# Substitutions in an antibody Fv modelled against a membrane fusogenic activity protein

The starting design was an antibody Fv modelled across two helices and the connecting loop of its target, a protein annotated as "membrane fusogenic activity", or possibly one domain of it.

Target sequence: MDLHVIMRRVHNTFADNGGQDEIRNVVNRLQKACASLQADMKKLESSIDTHMDGQTHDAFIERIEQLEKKRRRIEEKITILKGTVN

Starting design: VH: EVQLVESGGGLVQPGRSLRLSCTASGFPIHYLPMSWVRQAPGKGLEWVAEINTEKNGGHTEYAESVKGRFTISRDDSKSIVYLQMNSLRTEDTALYYCTRVDRYYTRSSERPYRKMRVWGKGTTVTVSS VL: DIQMTQSPSSVSASVGDRVTITCRASQSISNYLNWYQQKPGKAPKLLIYAASSLQSGVPSRFSGSGSGTDFTLTISSLQPEDFASYFCQQDYSSPYTFGGGTKVEME

Predicted structure:
């Protein structure tokens, strides 16, 4: 039995509709996580318009930056996963 | 990670136009004012222009030396700030910095405080015949 | 426009010295005054905001004082990395003008 034939069968079976449906479900969950991060950022952004001292303002800005970093990491994973779906 | 990158500088003749771009990464720009500051060779810093957030009306302000010739604008969806420079003069020769303006209000103040905490590396504009 | 007059234009100093830089506004700006440090070939760095508040990450040897028209930046014990140019800026009203700068250089 040729190992290359076996490996090709495994790859083809994994890429069937069942495997692609699992990948699409993961993408959907990641997209919801990105939307949640954007909502959290928007809430922090609206708090910037309220009265606060300079150190508190810095903390809100830094938190928004942390959330944007997380959002970009998730977007990169989504791009990779979309590239694996035919 | 938080970064501003200016581009579009170069050598131009007096009377010509140039558009500078400032690309932001690591933060969304839409909730903060953005500004341009320039520095002529061997000279000090000069505030040039500033644009407020869309939420606050998108208002623009300019130094008197550039009013009527320069236009600041922003495209928040692309995270880009522009400076359109028309009718360039030799005295416009400078390194042009893009800055983020961390504007905030305290409980004891009706007037906002402004911190320019994030600066780009600048892009050089040389106006010479 | 609010004019910002900064003095001296240069200071020769040694490591360990106390350095004092002054900035005068042409009208009252309350405490709407920022201080920046700039090293050759680099962008400015915020040191002090609201006249006397130390920006996070700035060493405590830097301090600011003043209100109204007269402001001071003090470096309590000059370090080798403090040789740079320093600029005040009023953020009271547009145009948000800078002082002419002070170059702190090694004696």
């Amino acid at each position: 039995m040729d190992l290359h034939v076996i490996m090709r069968r495994v790859h083809n079976t994994f890429a069937d509709n069942g495997g692609q449906d699992e990948i699409r479900n993961v993408v959907n969950r990641l997209q919801k996580a990105c939307a949640s991060l954007q909502a959290d950022m928007k809430k922090l952004e609206s708090s910037i318009d309220t009265h606060m001292d300079g150190q508190t303002h810095d903390a809100f800005i830094e938190r928004i930056e942390q959330l944007e970093k997380k959002r970009r990491r998730i977007e990169e994973k989504i791009t990779i996963l979309k590239g694996t779906v035919n | 990670e938080v970064q501003l990158v200016e581009s579009g500088g170069g050598l131009v003749q007096p009377g010509r136009s140039l558009r500078l771009s400032c690309t932001a990464s690591g933060f969304p720009i839409h909730y903060l004012p953005m500004s341009w500051v320039r520095q002529a060779p061997g000279k000090g810093l000069e505030w040039v222009a500033e644009i407020n957030t869309e939420k606050n009306g998108g208002h623009t302000e300019y130094a008197e030396s550039v009013k009527g010739r320069f236009t600041i604008s922003r495209d928040d969806s692309k995270s880009i700030v522009y400076l359109q420079m028309n009718s360039l003069r030799t005295e416009d020769t400078a390194l042009y910095y893009c800055t983020r303006v961390d504007r905030y209000y305290t409980r004891s103040s009706e007037r906002p405080y402004r911190k320019m905490r994030v600066w780009g590396k600048g892009t050089t504009v040389t106006v010479s015949s | 426009d609010i004019q910002m007059t900064q003095s001296p234009s240069s200071v020769s100093a040694s490591v360990g010295d106390r350095v004092t830089i002054t900035c005068r506004a042409s009208q009252s700006i309350s405490n709407y005054l920022n201080w920046y440090q700039q090293k050759p070939g680099k962008a400015p760095k915020l040191l002090i905001y609201a006249a006397s508040s130390l920006q996070s990450g700035v060493p405590s040897r830097f301090s600011g004082s003043g209100s109204g028209t007269d402001f001071t930046l003090t470096i309590s014990s000059l370090q080798p990395e403090d040789f740079a140019s320093y600029f005040c800026q009023q953020d009271y009203s547009s145009p948000y003008t800078f002082g002419g700068g002070t170059k702190v250089e090694m004696e």

Structures and outcomes were computed rather than measured, with each change in binding reflecting how a prediction model rated that variant's interface. Antibody residues are labelled VH or VL, and numbering is sequential along each chain.

In CDR-H1, VH Pro28, Tyr31 and Leu32 covered a hydrophobic patch formed by target Ile48, Ile61 and Ile64. CDR-H3 ran along the target loop from His51 to Asp53 and the start of the following helix. Salt bridges joined VH Lys55 to target Asp49, VH Arg100 to target Glu65, and VH Lys115 and Arg117 to target Asp58. VL Tyr49 and Gln55 contacted target Gly54 and Asp58, respectively.

Step 1. VH Tyr104Arg ranked far lower than the starting design. The tyrosine had rested against target Asp53, Gly54 and His57, whereas the arginine variant could not be placed with confidence. A flexible, charged side chain was probably a poor replacement for a flat ring over this glycine.

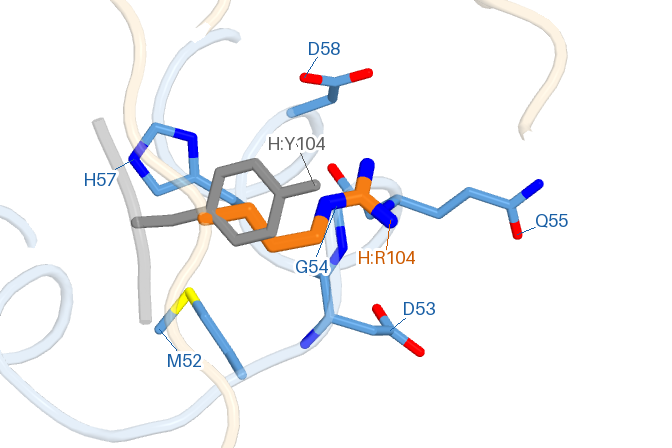
VH Tyr104Arg laid onto the earlier design's pose, with the old side chain in gray, the new one in orange and target residues Met52 to Asp58 in blue. Only one of the repeated predictions is pictured each time, with dashes for its possible hydrogen bonds; the description keeps to bonds found in a majority of the models.

Step 2. VH His30Asn left the ranking essentially unchanged and was not retained. The histidine had touched and hydrogen-bonded to target Glu45, while asparagine made no consistent contact. Contacts from VH Tyr31, Asp102 and Lys115 to target Ile61, His57 and Gly54, respectively, also disappeared. The bond to Glu45 thus appeared to contribute little.

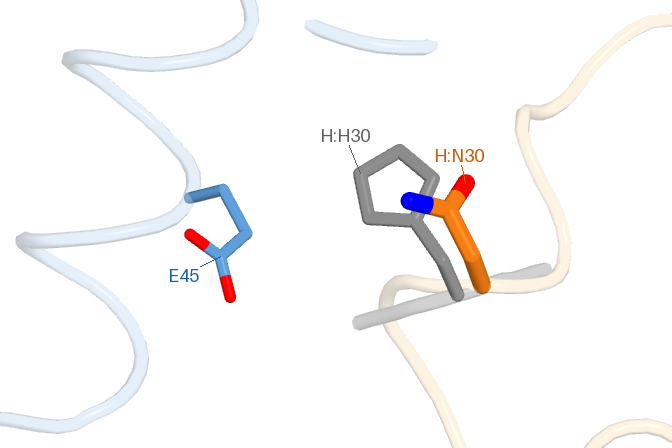
VH His30Asn beside target Glu45.

Step 3. VH Leu32Trp was computed to be strongly unfavorable. Leucine had sat against target Ile61, and no reliable binding arrangement emerged with tryptophan. The much larger indole may not have fitted between CDR-H1 and the helix.

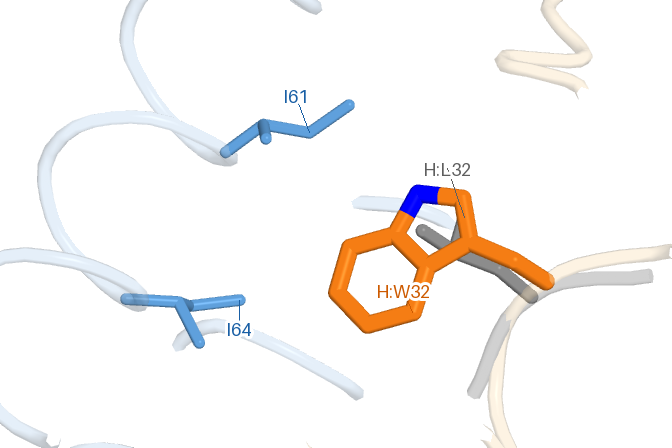
VH Leu32Trp with target Ile61 and Ile64.

Step 4. With VH Arg100Asn, the Fv was expected to be a weaker binder. The arginine, at the base of CDR-H3, had formed a salt bridge with target Glu65. The variant's placement was uncertain, but a short, neutral amide cannot supply that charge pairing, which plausibly explained the decline.

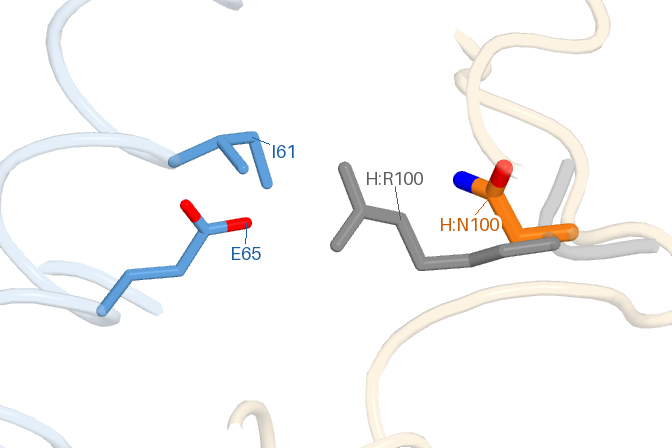
VH Arg100Asn with target Ile61 and Glu65.

Step 5. VH Tyr31Arg ranked much lower than the parent sequence. The tyrosine had spanned both helices, touching target Glu45, Ile48, Ile61 and Ile64, and the variant gave no dependable model of the complex. Despite the nearby glutamate, this largely nonpolar surface probably accommodated a charged group poorly.

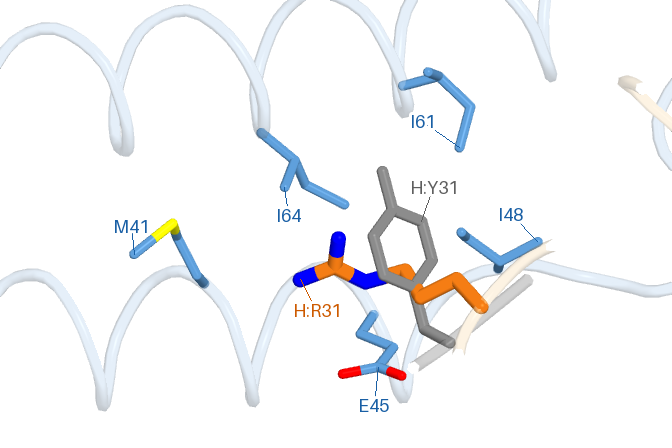
VH Tyr31Arg among target Met41, Glu45, Ile48, Ile61 and Ile64.

Step 6. The framework substitution VL Tyr49Lys was computed to be unfavorable. The tyrosine had lain against target Gly54, and the lysine's contacts could not be assigned confidently. Glycine leaves the backbone exposed, and a broad ring may have covered it better than a narrow, mobile chain.

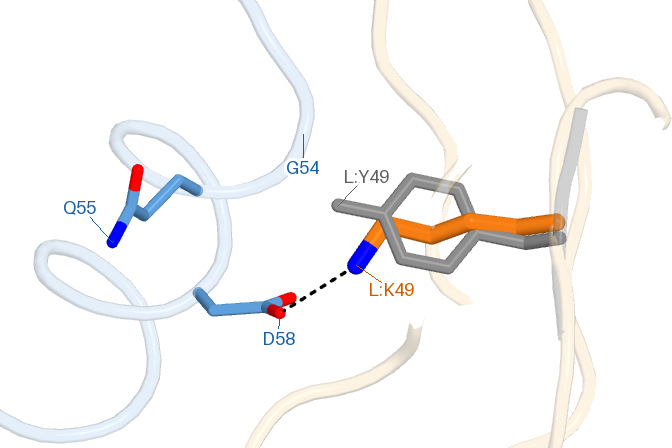
VL Tyr49Lys near target Gly54, Gln55 and Asp58.

Step 7. VH Tyr104Val was expected to give a much weaker binder. As with arginine, no trustworthy pose was obtained. Valine is hydrophobic but short and branched, so it probably could not reproduce the tyrosine's coverage of target Asp53, Gly54 and His57.

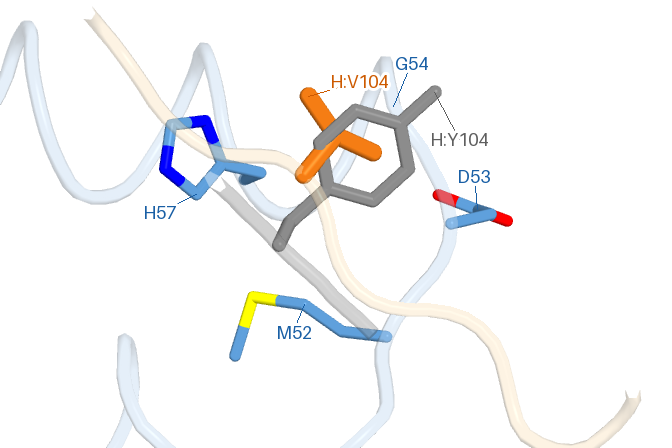
VH Tyr104Val with target Met52, Asp53, Gly54 and His57.

Step 8. VH Thr106Asn ranked lower. The threonine had been linked to target His51 by a backbone hydrogen bond, and the variant's position on the target was poorly defined. Asparagine could in principle make the same bond, so the contacts did not explain the result. A change in the preferred shape of CDR-H3 was one possibility.

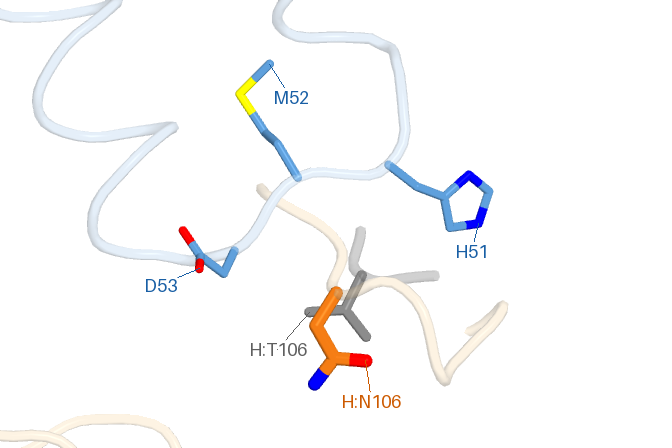
VH Thr106Asn alongside target His51, Met52 and Asp53.

Step 9. VH Tyr105Arg ranked higher, and this variant replaced the starting design as the parent sequence. Both residues made the same backbone-to-backbone hydrogen bond with target Met52, while VH Asp102 lost its contact with target His57. No new contact accounted for the gain, although added positive charge may have suited the acidic surface nearby.

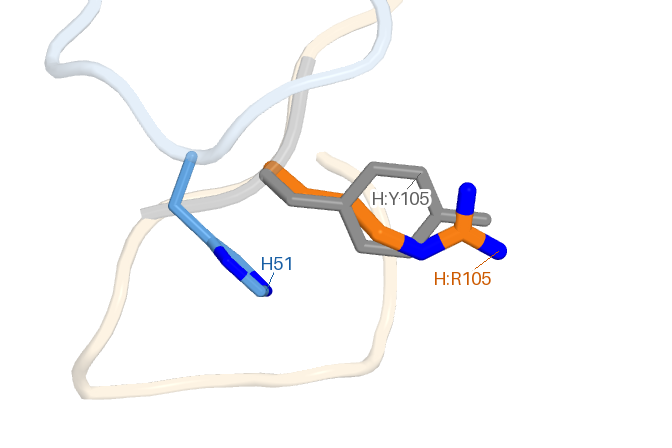
VH Tyr105Arg next to target His51.

Step 10. On the new parent sequence, VH Tyr104Thr was computed to be highly unfavorable. The tyrosine's packing against target Asp53, Gly54 and His57 again gave way to an uncertain complex. Charged, nonpolar and small polar replacements had now all fared badly, suggesting that the ring's size and shape mattered here.

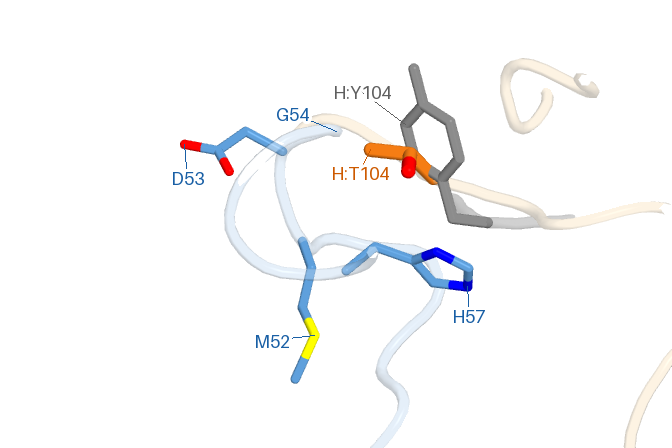
VH Tyr104Thr with target Met52, Asp53, Gly54 and His57.

Step 11. Weaker binding was expected for VH Arg100Lys. Lysine kept the salt bridge to target Glu65, and VH Asp102 regained contact with target His57. However, VH Arg117 gave up its salt bridges with target Asp58 and Glu62 and paired with Glu65 instead. Preserving the charge was therefore insufficient, perhaps because arginine's reach and geometry helped organize the neighboring ion pairs.

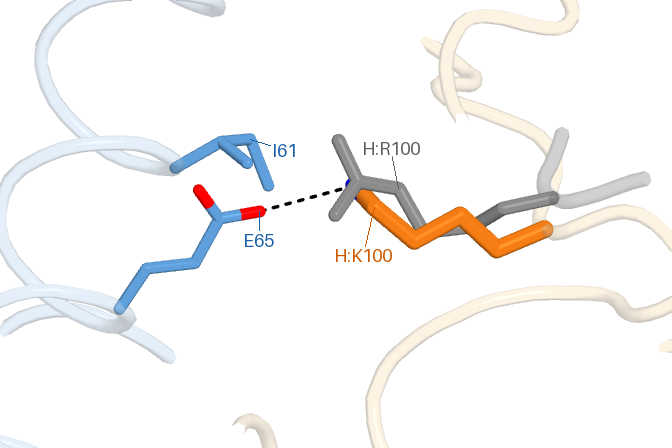
VH Arg100Lys near target Ile61 and Glu65.

Step 12. The VH Arg103Tyr variant ranked lower than the parent sequence. Its backbone hydrogen bond to target His57 persisted, leaving no direct explanation in the contacts. Removing a positive charge may have reduced longer-range attraction to the acidic site, a reading consistent with step 9.

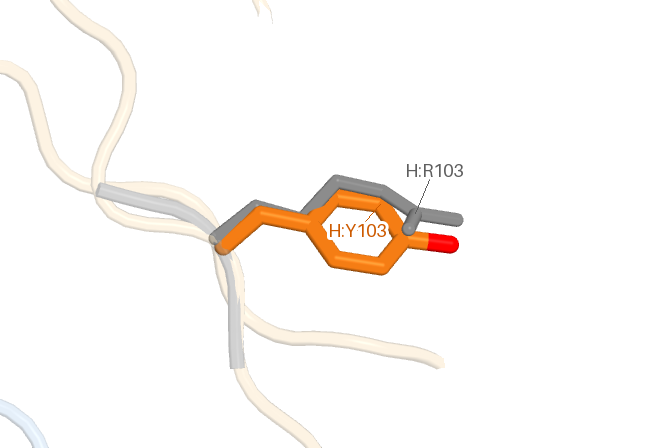
VH Arg103Tyr, with no target residue close enough to be drawn.

Step 13. VH Asp102His was computed to be favorable and was carried forward with VH Arg105. The aspartate had placed a negative charge close to target Asp58. Histidine instead hydrogen-bonded to that residue and settled against target His57 and Ile61. Elsewhere, VH Pro28 reached target Met41, while VH Arg117 lost its packing against target Asp58 and its salt bridge to Glu62. Relief of repulsion, together with the new contacts, probably outweighed these losses.

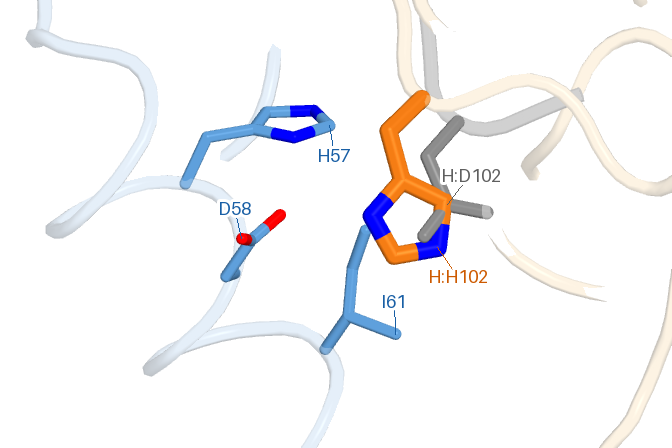
VH Asp102His with target His57, Asp58 and Ile61.

Step 14. VH Tyr31Ile was expected to make a stronger binder and was added to the parent sequence. Isoleucine kept the tyrosine's contacts with target Glu45 and Ile64, though not with Ile48. New packing appeared between VH Lys55 and target Asp49, and between VH Thr106 and target Asp53. A compact hydrophobic residue may have let the other loops sit closer while, unlike arginine, still matching the nonpolar patch.

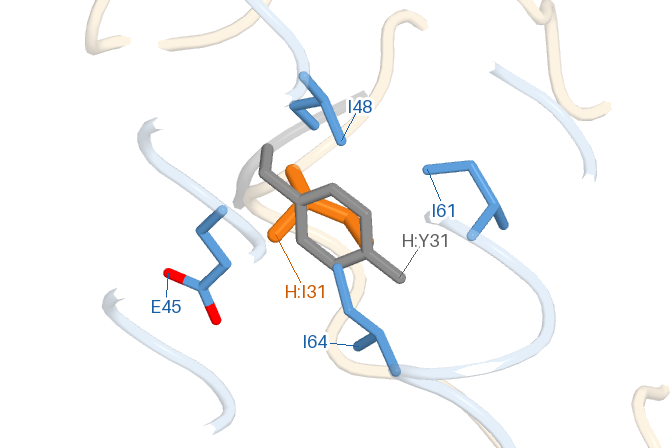
VH Tyr31Ile among target Glu45, Ile48, Ile61 and Ile64.

Step 15. VH Lys115Tyr ranked lower. The salt bridge to target Asp58 became a hydrogen bond, and VH Thr106 no longer touched target Asp53. A neutral hydroxyl appeared to be a poorer partner for the carboxylate than a charged amine at this position.

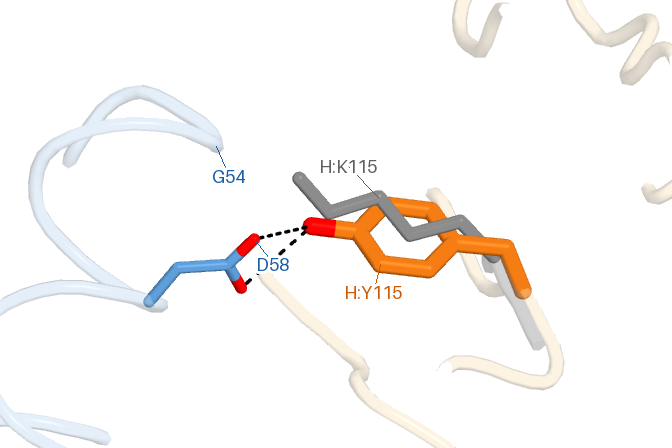
VH Lys115Tyr beside target Gly54 and Asp58.

Step 16. VH His102Lys was computed to be unfavorable. Lysine maintained the packing against target His57 and Ile61 and replaced the hydrogen bond to Asp58 with a salt bridge. However, VH Arg117 lost its own bridge to that aspartate, and VH Pro28 and Thr106 lost contact with target Met41 and Asp53, respectively. With VH Lys115 and Arg117 already there, another cation probably competed for the same carboxylate.

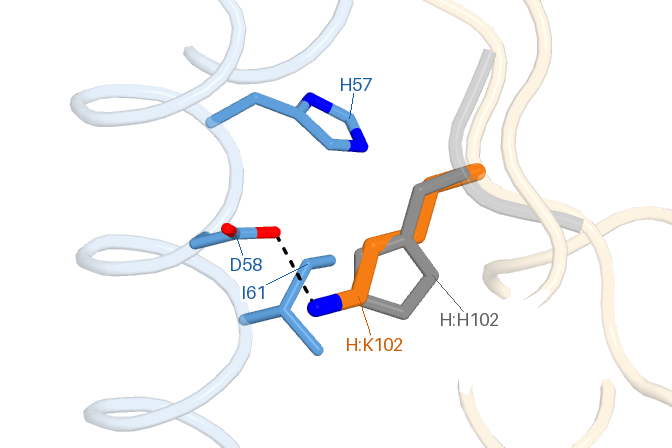
VH His102Lys with target His57, Asp58 and Ile61.

The best design overall was VH Tyr31Ile/Asp102His/Tyr105Arg, reached at step 14, with VL unchanged. It ranked far higher than the starting design, and its interface was predicted with moderate confidence.

Final design: VH: EVQLVESGGGLVQPGRSLRLSCTASGFPIHILPMSWVRQAPGKGLEWVAEINTEKNGGHTEYAESVKGRFTISRDDSKSIVYLQMNSLRTEDTALYYCTRVHRYRTRSSERPYRKMRVWGKGTTVTVSS VL: DIQMTQSPSSVSASVGDRVTITCRASQSISNYLNWYQQKPGKAPKLLIYAASSLQSGVPSRFSGSGSGTDFTLTISSLQPEDFASYFCQQDYSSPYTFGGGTKVEME

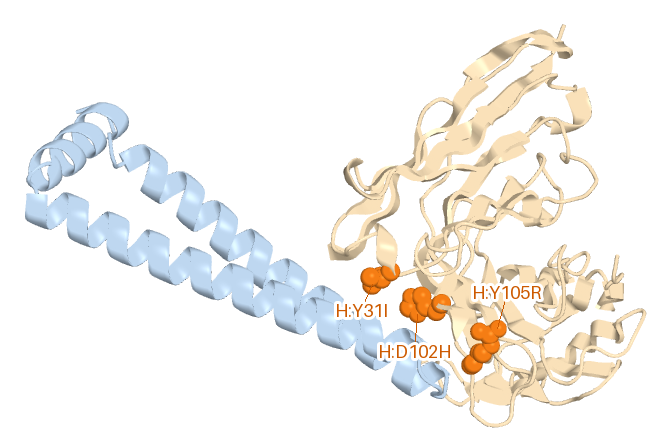
The whole final complex, with the target in pale blue, the Fv in pale orange and the side chains that differ from the start as orange spheres.

On this target, the predictions favored compact hydrophobic side chains against Ile61 and Ile64, namely isoleucine at VH 31 and leucine at VH 32. Around target Gly54 they favored aromatic rings, with tyrosine preferred at VL 49 and especially at VH 104. Along the adjacent target loop, threonine was preferred to asparagine at VH 106.

The acidic residues were best matched by arginine at VH 100 for target Glu65, and by lysine at VH 115 and histidine at VH 102 for target Asp58. Arginine was also preferred to tyrosine at VH 103 and 105, although both positions engaged the target through backbone hydrogen bonds. The predictions argued against a charge at VH 31, extra bulk at VH 32, loss of the ring at VH 104, and either an acid or a further lysine at VH 102. Positive charge thus appeared useful where it neither displaced close packing nor crowded an existing salt bridge.